Engineer: A methionine sits among the helical residues of this site on acyl carrier protein from Clostridium, and our binder is an antibody Fv.

The target is: MIDNNTKIGLKKQIKKYLSELMDVNTEDIMDDVDLTEMGATSMVIIQLYVILQEEYGISLDATVDLYKSISLNEIVENIEKTKIDLEDIVG

The starting design is: VH: QVQLVQSGAEVKKPGASVKVSCKASGYNLTTYIINWVRQATGQGLEWMGWIFPFVGKAGYAQKFQGRVTMTRNTSISTAYMELSSLRSEDTAVYYCARYSNSYDDGGMDYWGQGTTVTVSS VL: QSVLTQPPSVSAAPGQKVTISCSGSSSKIDRADISWYQQLPGTAPKLLIYDNDERPSGIPDRFSGSKSGTSATLGITGLQTGDEADYYCGTLLYSGSFYFVFGGGTKLTVL

Analyst: Every structure and binding effect here is computed by a prediction model, not measured in a laboratory. Numbering is sequential along each chain. Binder residues are labelled heavy or light, and all others are the target's.

Engineer: Heavy Gly106 has no stable contact with the target. What does heavy Gly106Glu do?

Analyst: It scores below the starting design. The glutamate hydrogen-bonds to Ser42, but heavy Asn101 loses its bonds to Thr41 and Gln47, and heavy Ile33 leaves Met43. The new bond probably costs more than it supplies.

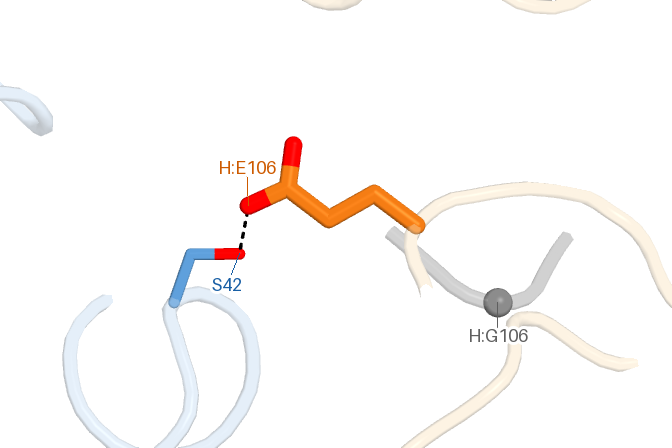
Heavy Gly106Glu beside target Ser42, with the old side chain gray, the new one orange and target residues blue. Here and below, any dashes link polar atoms that lie close in one sampled model; a bond that most other predictions lack is treated as absent in the text.

Engineer: And heavy Ser100Val, where the serine just grazes Met43?

Analyst: Predicted affinity is lower. Valine also only grazes Met43. Heavy Tyr103 reaches Gly39 and heavy Asn101 switches how it bonds to Thr41, while heavy Thr31 loses Gln47 and heavy Trp50 loses Met43. The harm seems indirect, perhaps through loop shape.

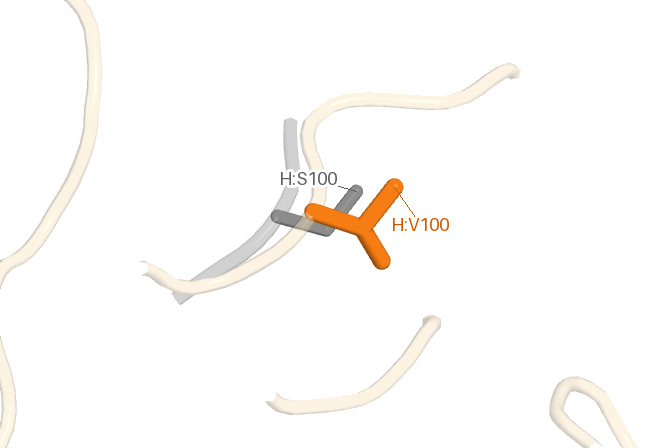
Heavy Ser100Val, with no target residue close enough to draw.

Engineer: Heavy Phe52 lies against Ile46, Gln47 and Val50, while light Tyr94 has no regular partner. What about heavy Phe52Trp with light Tyr94Asp?

Analyst: The pair scores far below the starting design, and no reliable complex emerges. A larger ring may crowd the helix, or the new charge may be unwelcome, but this trial cannot separate them.

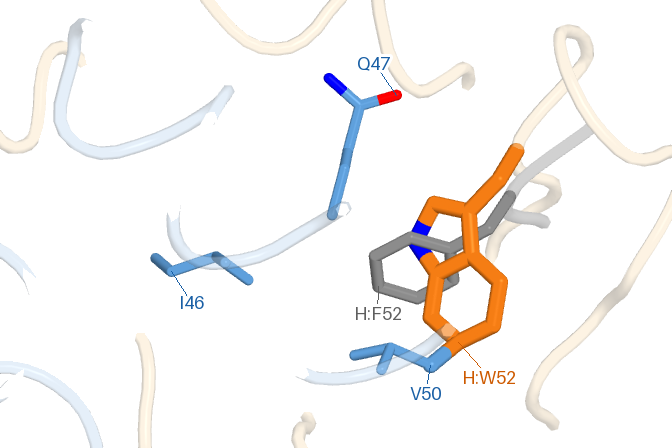
Heavy Phe52Trp with target Ile46, Gln47 and Val50.

Engineer: Heavy Asn101 touches Val44 and hydrogen-bonds to Gln47 and, through its backbone, to Thr41. How does heavy Asn101Tyr fare?

Analyst: It has lower predicted affinity. The tyrosine rests on Met43 and Ile46 instead, the binder shifts, and both hydrogen bonds disappear, as does the one from heavy Asp104 to Ser42. The ring apparently cannot fit where the small amide does.

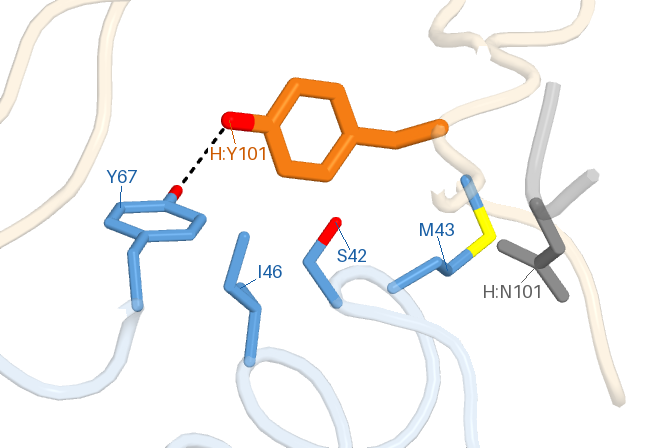
Heavy Asn101Tyr with target Ser42, Met43, Ile46 and Tyr67, the old binder laid onto the new pose.

Engineer: What of heavy Phe52Tyr with light Tyr94Arg, again replacing the ring on Ile46, Gln47 and Val50 and the unengaged tyrosine?

Analyst: This scores above the start and becomes the working design. Heavy Tyr52 covers Gln47, Val50 and Ile51, and light Arg94 reaches Leu66. Heavy Trp50 moves from Met43 to Val50 and heavy Asn101 gains Met43, though heavy Phe54 leaves Glu20 and the backbone of heavy Asp104 releases Ser42. Reaching the target's loop may help, but neither mutation can take sole credit here.

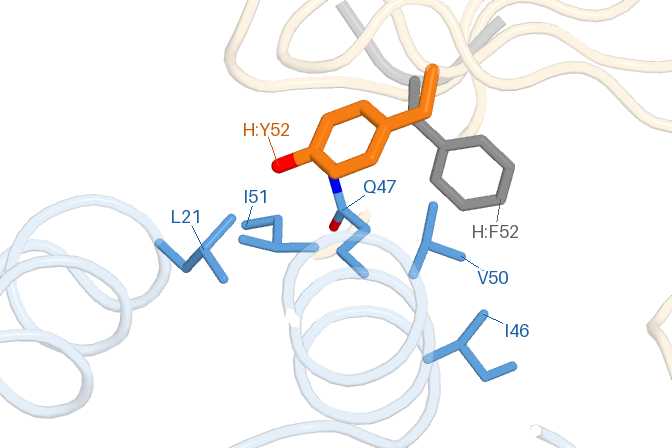
Heavy Phe52Tyr with target Leu21, Ile46, Gln47, Val50 and Ile51.

Engineer: Light Arg31 leans on Tyr67, and light Arg94 now on Leu66. Suppose we combine light Arg31Lys and light Arg94Phe?

Analyst: Predicted affinity is about unchanged, so the working design stays. The lysine lets go of Tyr67, while the phenylalanine meets Leu60, Asp61 and Leu66. These effects may cancel, or both may be small.

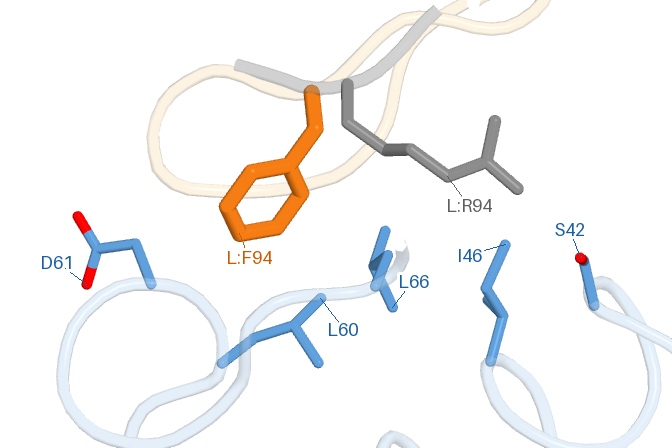
Light Arg94Phe with target Ser42, Ile46, Leu60, Asp61 and Leu66.

Engineer: Heavy Tyr52Phe takes the hydroxyl off the ring on Gln47, Val50 and Ile51. What follows?

Analyst: It scores about level with the working design, which keeps its tyrosine. The pose shifts, phenylalanine contacts Ile46, Gln47, Val50 and Val90, and light Arg94 leaves Leu66. The hydroxyl looks dispensable, which points to light Tyr94Arg for the earlier gain, although the Leu66 contact alone cannot explain it.

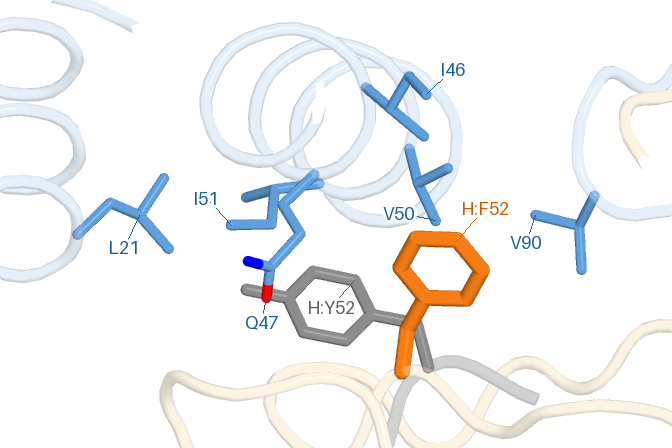
Heavy Tyr52Phe with target Leu21, Ile46, Gln47, Val50, Ile51 and Val90.

Engineer: Heavy Trp50 touches Val50, and heavy Asn101 engages Thr41, Met43, Val44 and Gln47. How about heavy Trp50Met plus heavy Asn101His?

Analyst: Together they score below the working design. Histidine keeps the bonds to Thr41 and Gln47 and adds one to the Leu21 backbone. However, methionine finds no lasting contact, heavy Tyr52 loses Gln47 and Ile51, and light Arg94 loses Leu66. Reduced aromatic packing is a plausible cause, though either mutation could be responsible.

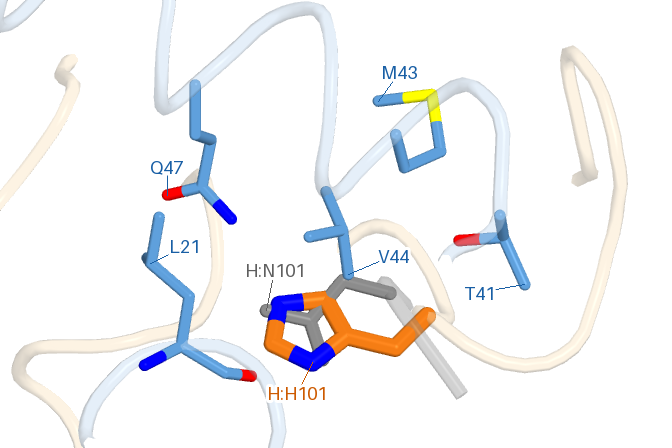
Heavy Asn101His with target Leu21, Thr41, Met43, Val44 and Gln47.

Engineer: What does light Arg94Phe do alone, replacing the arginine on Leu66?

Analyst: Predicted affinity hardly moves, and arginine stays. The ring lies against Ala62, Thr63 and Leu66, and light Leu92 picks up Met43. A positive charge seems unnecessary here. The contacts do not explain why the similar starting tyrosine fails to engage.

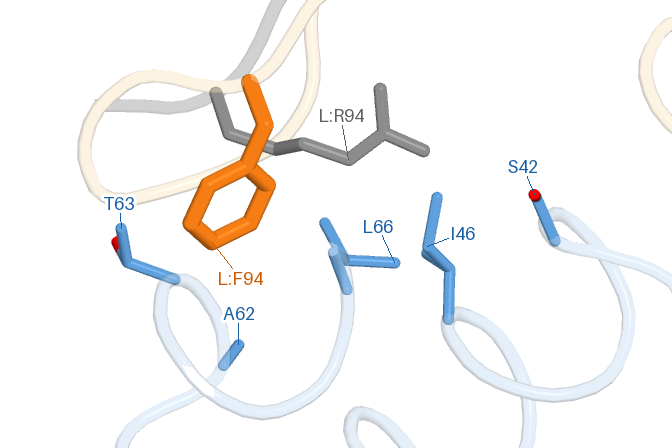
Light Arg94Phe with target Ser42, Ile46, Ala62, Thr63 and Leu66.

Engineer: And heavy Asn101Trp, at the asparagine bonded to Thr41 and Gln47?

Analyst: Predicted affinity is far lower, and the binder has no dependable placement. As with tyrosine, a bulky ring probably overfills a spot suited to compact hydrogen-bonding groups.

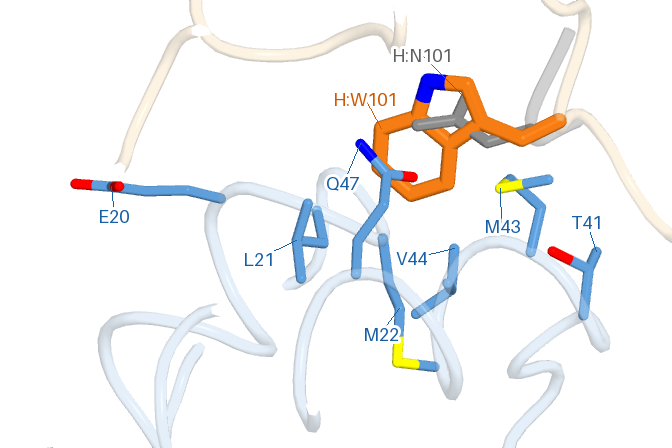
Heavy Asn101Trp laid onto the earlier pose, near target residues including Leu21, Thr41, Met43, Val44 and Gln47.

Engineer: Heavy Tyr52 sits on Gln47, Val50 and Ile51, and light Ser97 brushes Leu60. What happens with heavy Tyr52Arg and light Ser97Gly?

Analyst: They score far below the working design, with no trustworthy pose. Arginine would put a charge against a largely nonpolar patch, and glycine could loosen the light-chain loop. Either might contribute.

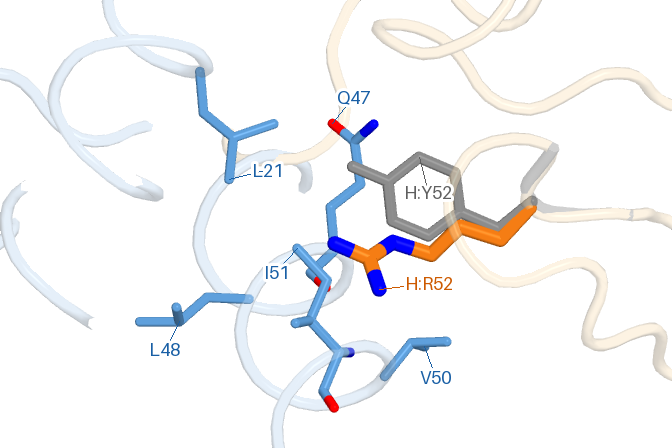
Heavy Tyr52Arg laid onto the earlier pose, with target Leu21, Gln47, Leu48, Val50 and Ile51.

Engineer: Take heavy Tyr52Gly with heavy Tyr99Phe, changing that same ring and the one touching Met43. How do they do?

Analyst: Much lower predicted affinity results, and the complex is too uncertain to read. Glycine removes a whole ring from the helix face, making it the likelier cause, though this trial does not isolate it.

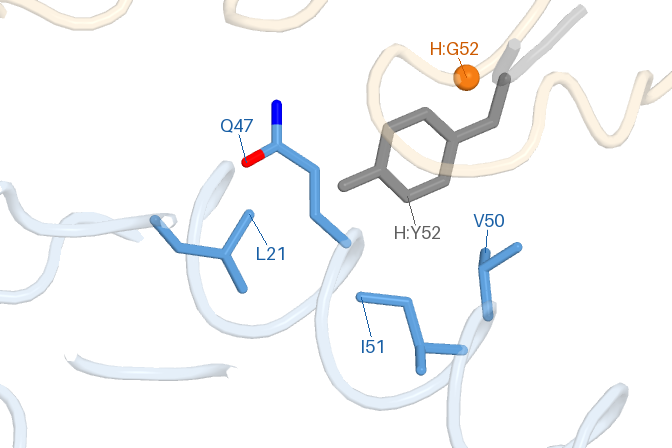
Heavy Tyr52Gly with target Leu21, Gln47, Val50 and Ile51.

Engineer: Heavy Asp104 hydrogen-bonds to the Ser42 backbone. What if heavy Asp104Pro accompanies heavy Tyr52Phe, at the ring on Gln47, Val50 and Ile51?

Analyst: That variant scores below the working design. Phenylalanine covers Ile46, Gln47 and Val50, but proline only skims Thr41 and Ser42. Since heavy Tyr52Phe alone is neutral, proline is the probable cause, through the lost bond or a stiffer loop.

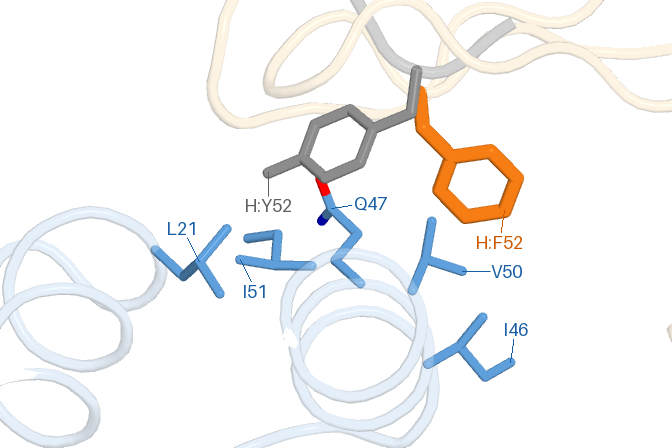
Heavy Tyr52Phe with target Leu21, Ile46, Gln47, Val50 and Ile51.

Engineer: Heavy Ser102 scarcely reaches Thr41, and light Gly96 just meets Leu60 and Asp61. What comes of heavy Ser102Leu with light Gly96Tyr?

Analyst: Predicted affinity is lower. Leucine stays marginal at Thr41 and tyrosine merely brushes Leu66. Light Arg94 loses Leu66, and light Phe98 trades Ile46 for Met43. The added bulk seems to disturb neighbours without gaining a firm contact itself.

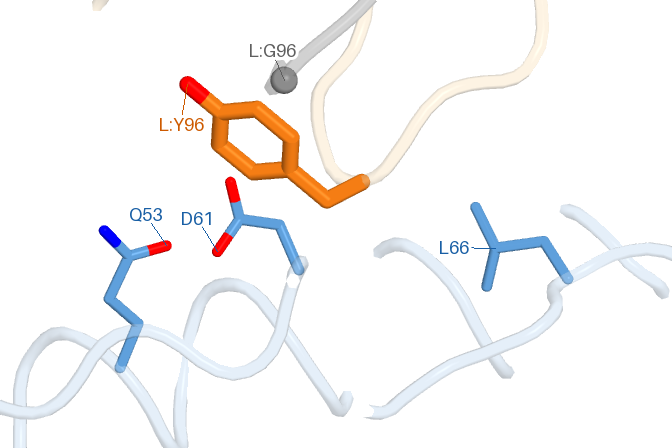
Light Gly96Tyr with target Gln53, Asp61 and Leu66, the old binder laid onto the new pose.

Engineer: Heavy Ile33 rests against Met43 and Gln47. What about heavy Ile33Leu?

Analyst: It scores below the working design. Leucine touches the same residues, but heavy Lys57 loses both its packing and its salt bridge with Glu54. Different branching may alter how the neighbouring loop sits on the helix.

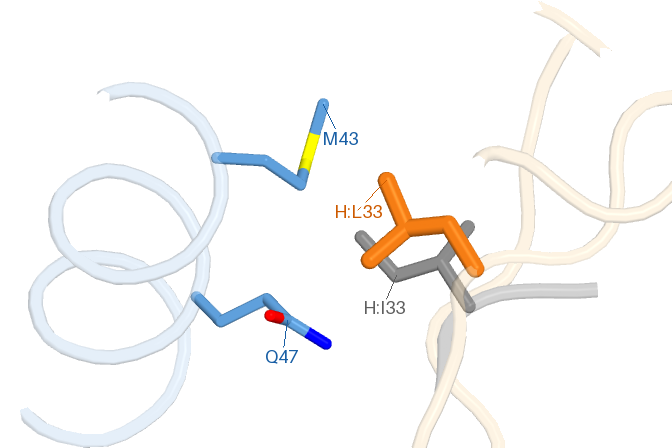
Heavy Ile33Leu with target Met43 and Gln47.

Engineer: How does light Arg31Lys behave alone, given the arginine's contact with Tyr67?

Analyst: The two designs score about alike, and arginine is retained. Lysine makes only glancing contact with Tyr67, which suggests that close packing there contributes little.

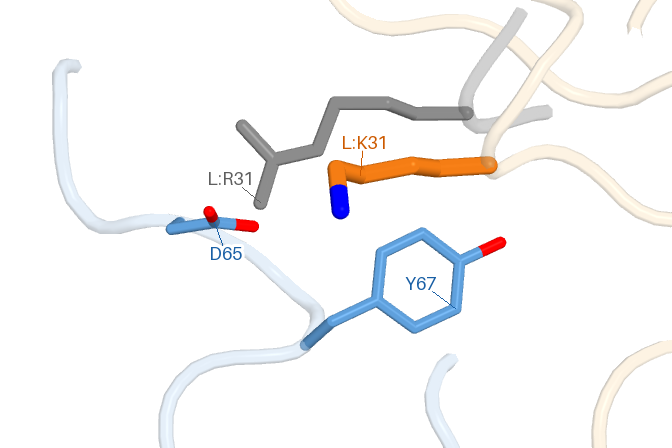
Light Arg31Lys with target Asp65 and Tyr67.

Engineer: And heavy Tyr99Phe alone, at the ring against Met43?

Analyst: Predicted affinity is higher, so the mutation joins the working design. Phenylalanine still touches Met43, and heavy Lys57 loses its salt bridge to Glu54, so the contacts do not explain the gain. Perhaps dropping the hydroxyl avoids burying a polar group beside methionine. The result also points to heavy Tyr52Gly as the damaging half of the earlier pair.

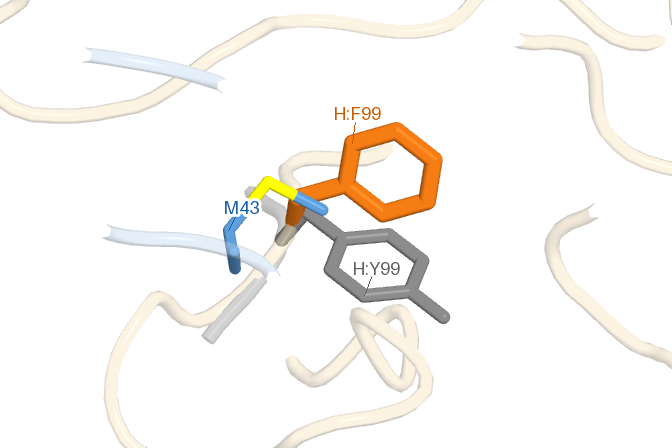
Heavy Tyr99Phe with target Met43.

Engineer: Heavy Asp104 now touches Thr41 and hydrogen-bonds to both the backbone and side chain of Ser42. What does heavy Asp104Pro do here?

Analyst: It scores below the working design. Proline keeps only a faint contact with Thr41 and cannot form those bonds, supporting the inference that a polar partner for Ser42 matters.

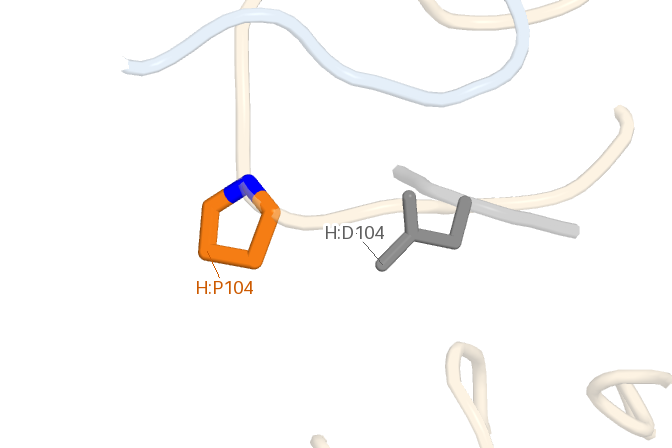
Heavy Asp104Pro, the old binder laid onto the new pose, with no target residue close enough to draw.

Engineer: Which design comes out best overall?

Analyst: The one carrying heavy Phe52Tyr, heavy Tyr99Phe and light Tyr94Arg. It scores far above the start, with moderate confidence in its predicted interface.

Its sequence is: VH: QVQLVQSGAEVKKPGASVKVSCKASGYNLTTYIINWVRQATGQGLEWMGWIYPFVGKAGYAQKFQGRVTMTRNTSISTAYMELSSLRSEDTAVYYCARFSNSYDDGGMDYWGQGTTVTVSS VL: QSVLTQPPSVSAAPGQKVTISCSGSSSKIDRADISWYQQLPGTAPKLLIYDNDERPSGIPDRFSGSKSGTSATLGITGLQTGDEADYYCGTLLRSGSFYFVFGGGTKLTVL

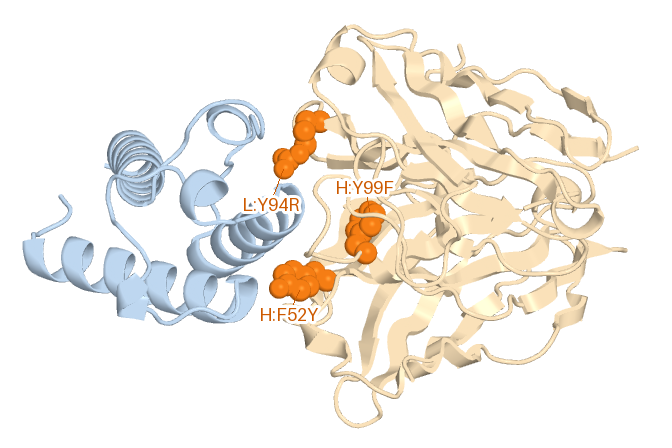
The final complex, with the target pale blue, the binder pale orange and side chains that differ from the start as orange spheres.

Engineer: So what does this target want from a binder?

Analyst: The predictions favor aromatic and nonpolar cover along the helix from Met43 to Ile51. Heavy position 52 takes tyrosine or phenylalanine, heavy 99 prefers phenylalanine to tyrosine against Met43, and heavy 33 prefers isoleucine to leucine. Heavy Trp50, heavy Phe54, heavy Val55 and light Phe98 complete that surface. Heavy Lys57 lies against Val50 and Glu54, though its salt bridge appears dispensable.

They also favor compact polar residues near the start of that helix, with heavy Asn101 bonding to Thr41 and Gln47, and heavy Asp104 to Ser42. The light chain is more tolerant. Light Arg94 finishes against Ile46, Val64 and Leu66, and light Arg31 against Asp65 and Tyr67, but phenylalanine and lysine, respectively, score comparably where tried.

The predictions argue against large rings at heavy 101, proline at heavy 104, valine at heavy 100 and glutamate at heavy 106. Glycine, arginine and tryptophan at heavy 52 also look unfavorable, though each appears only in a pair. Across these trials, a new contact seldom raises predicted affinity when it displaces established ones.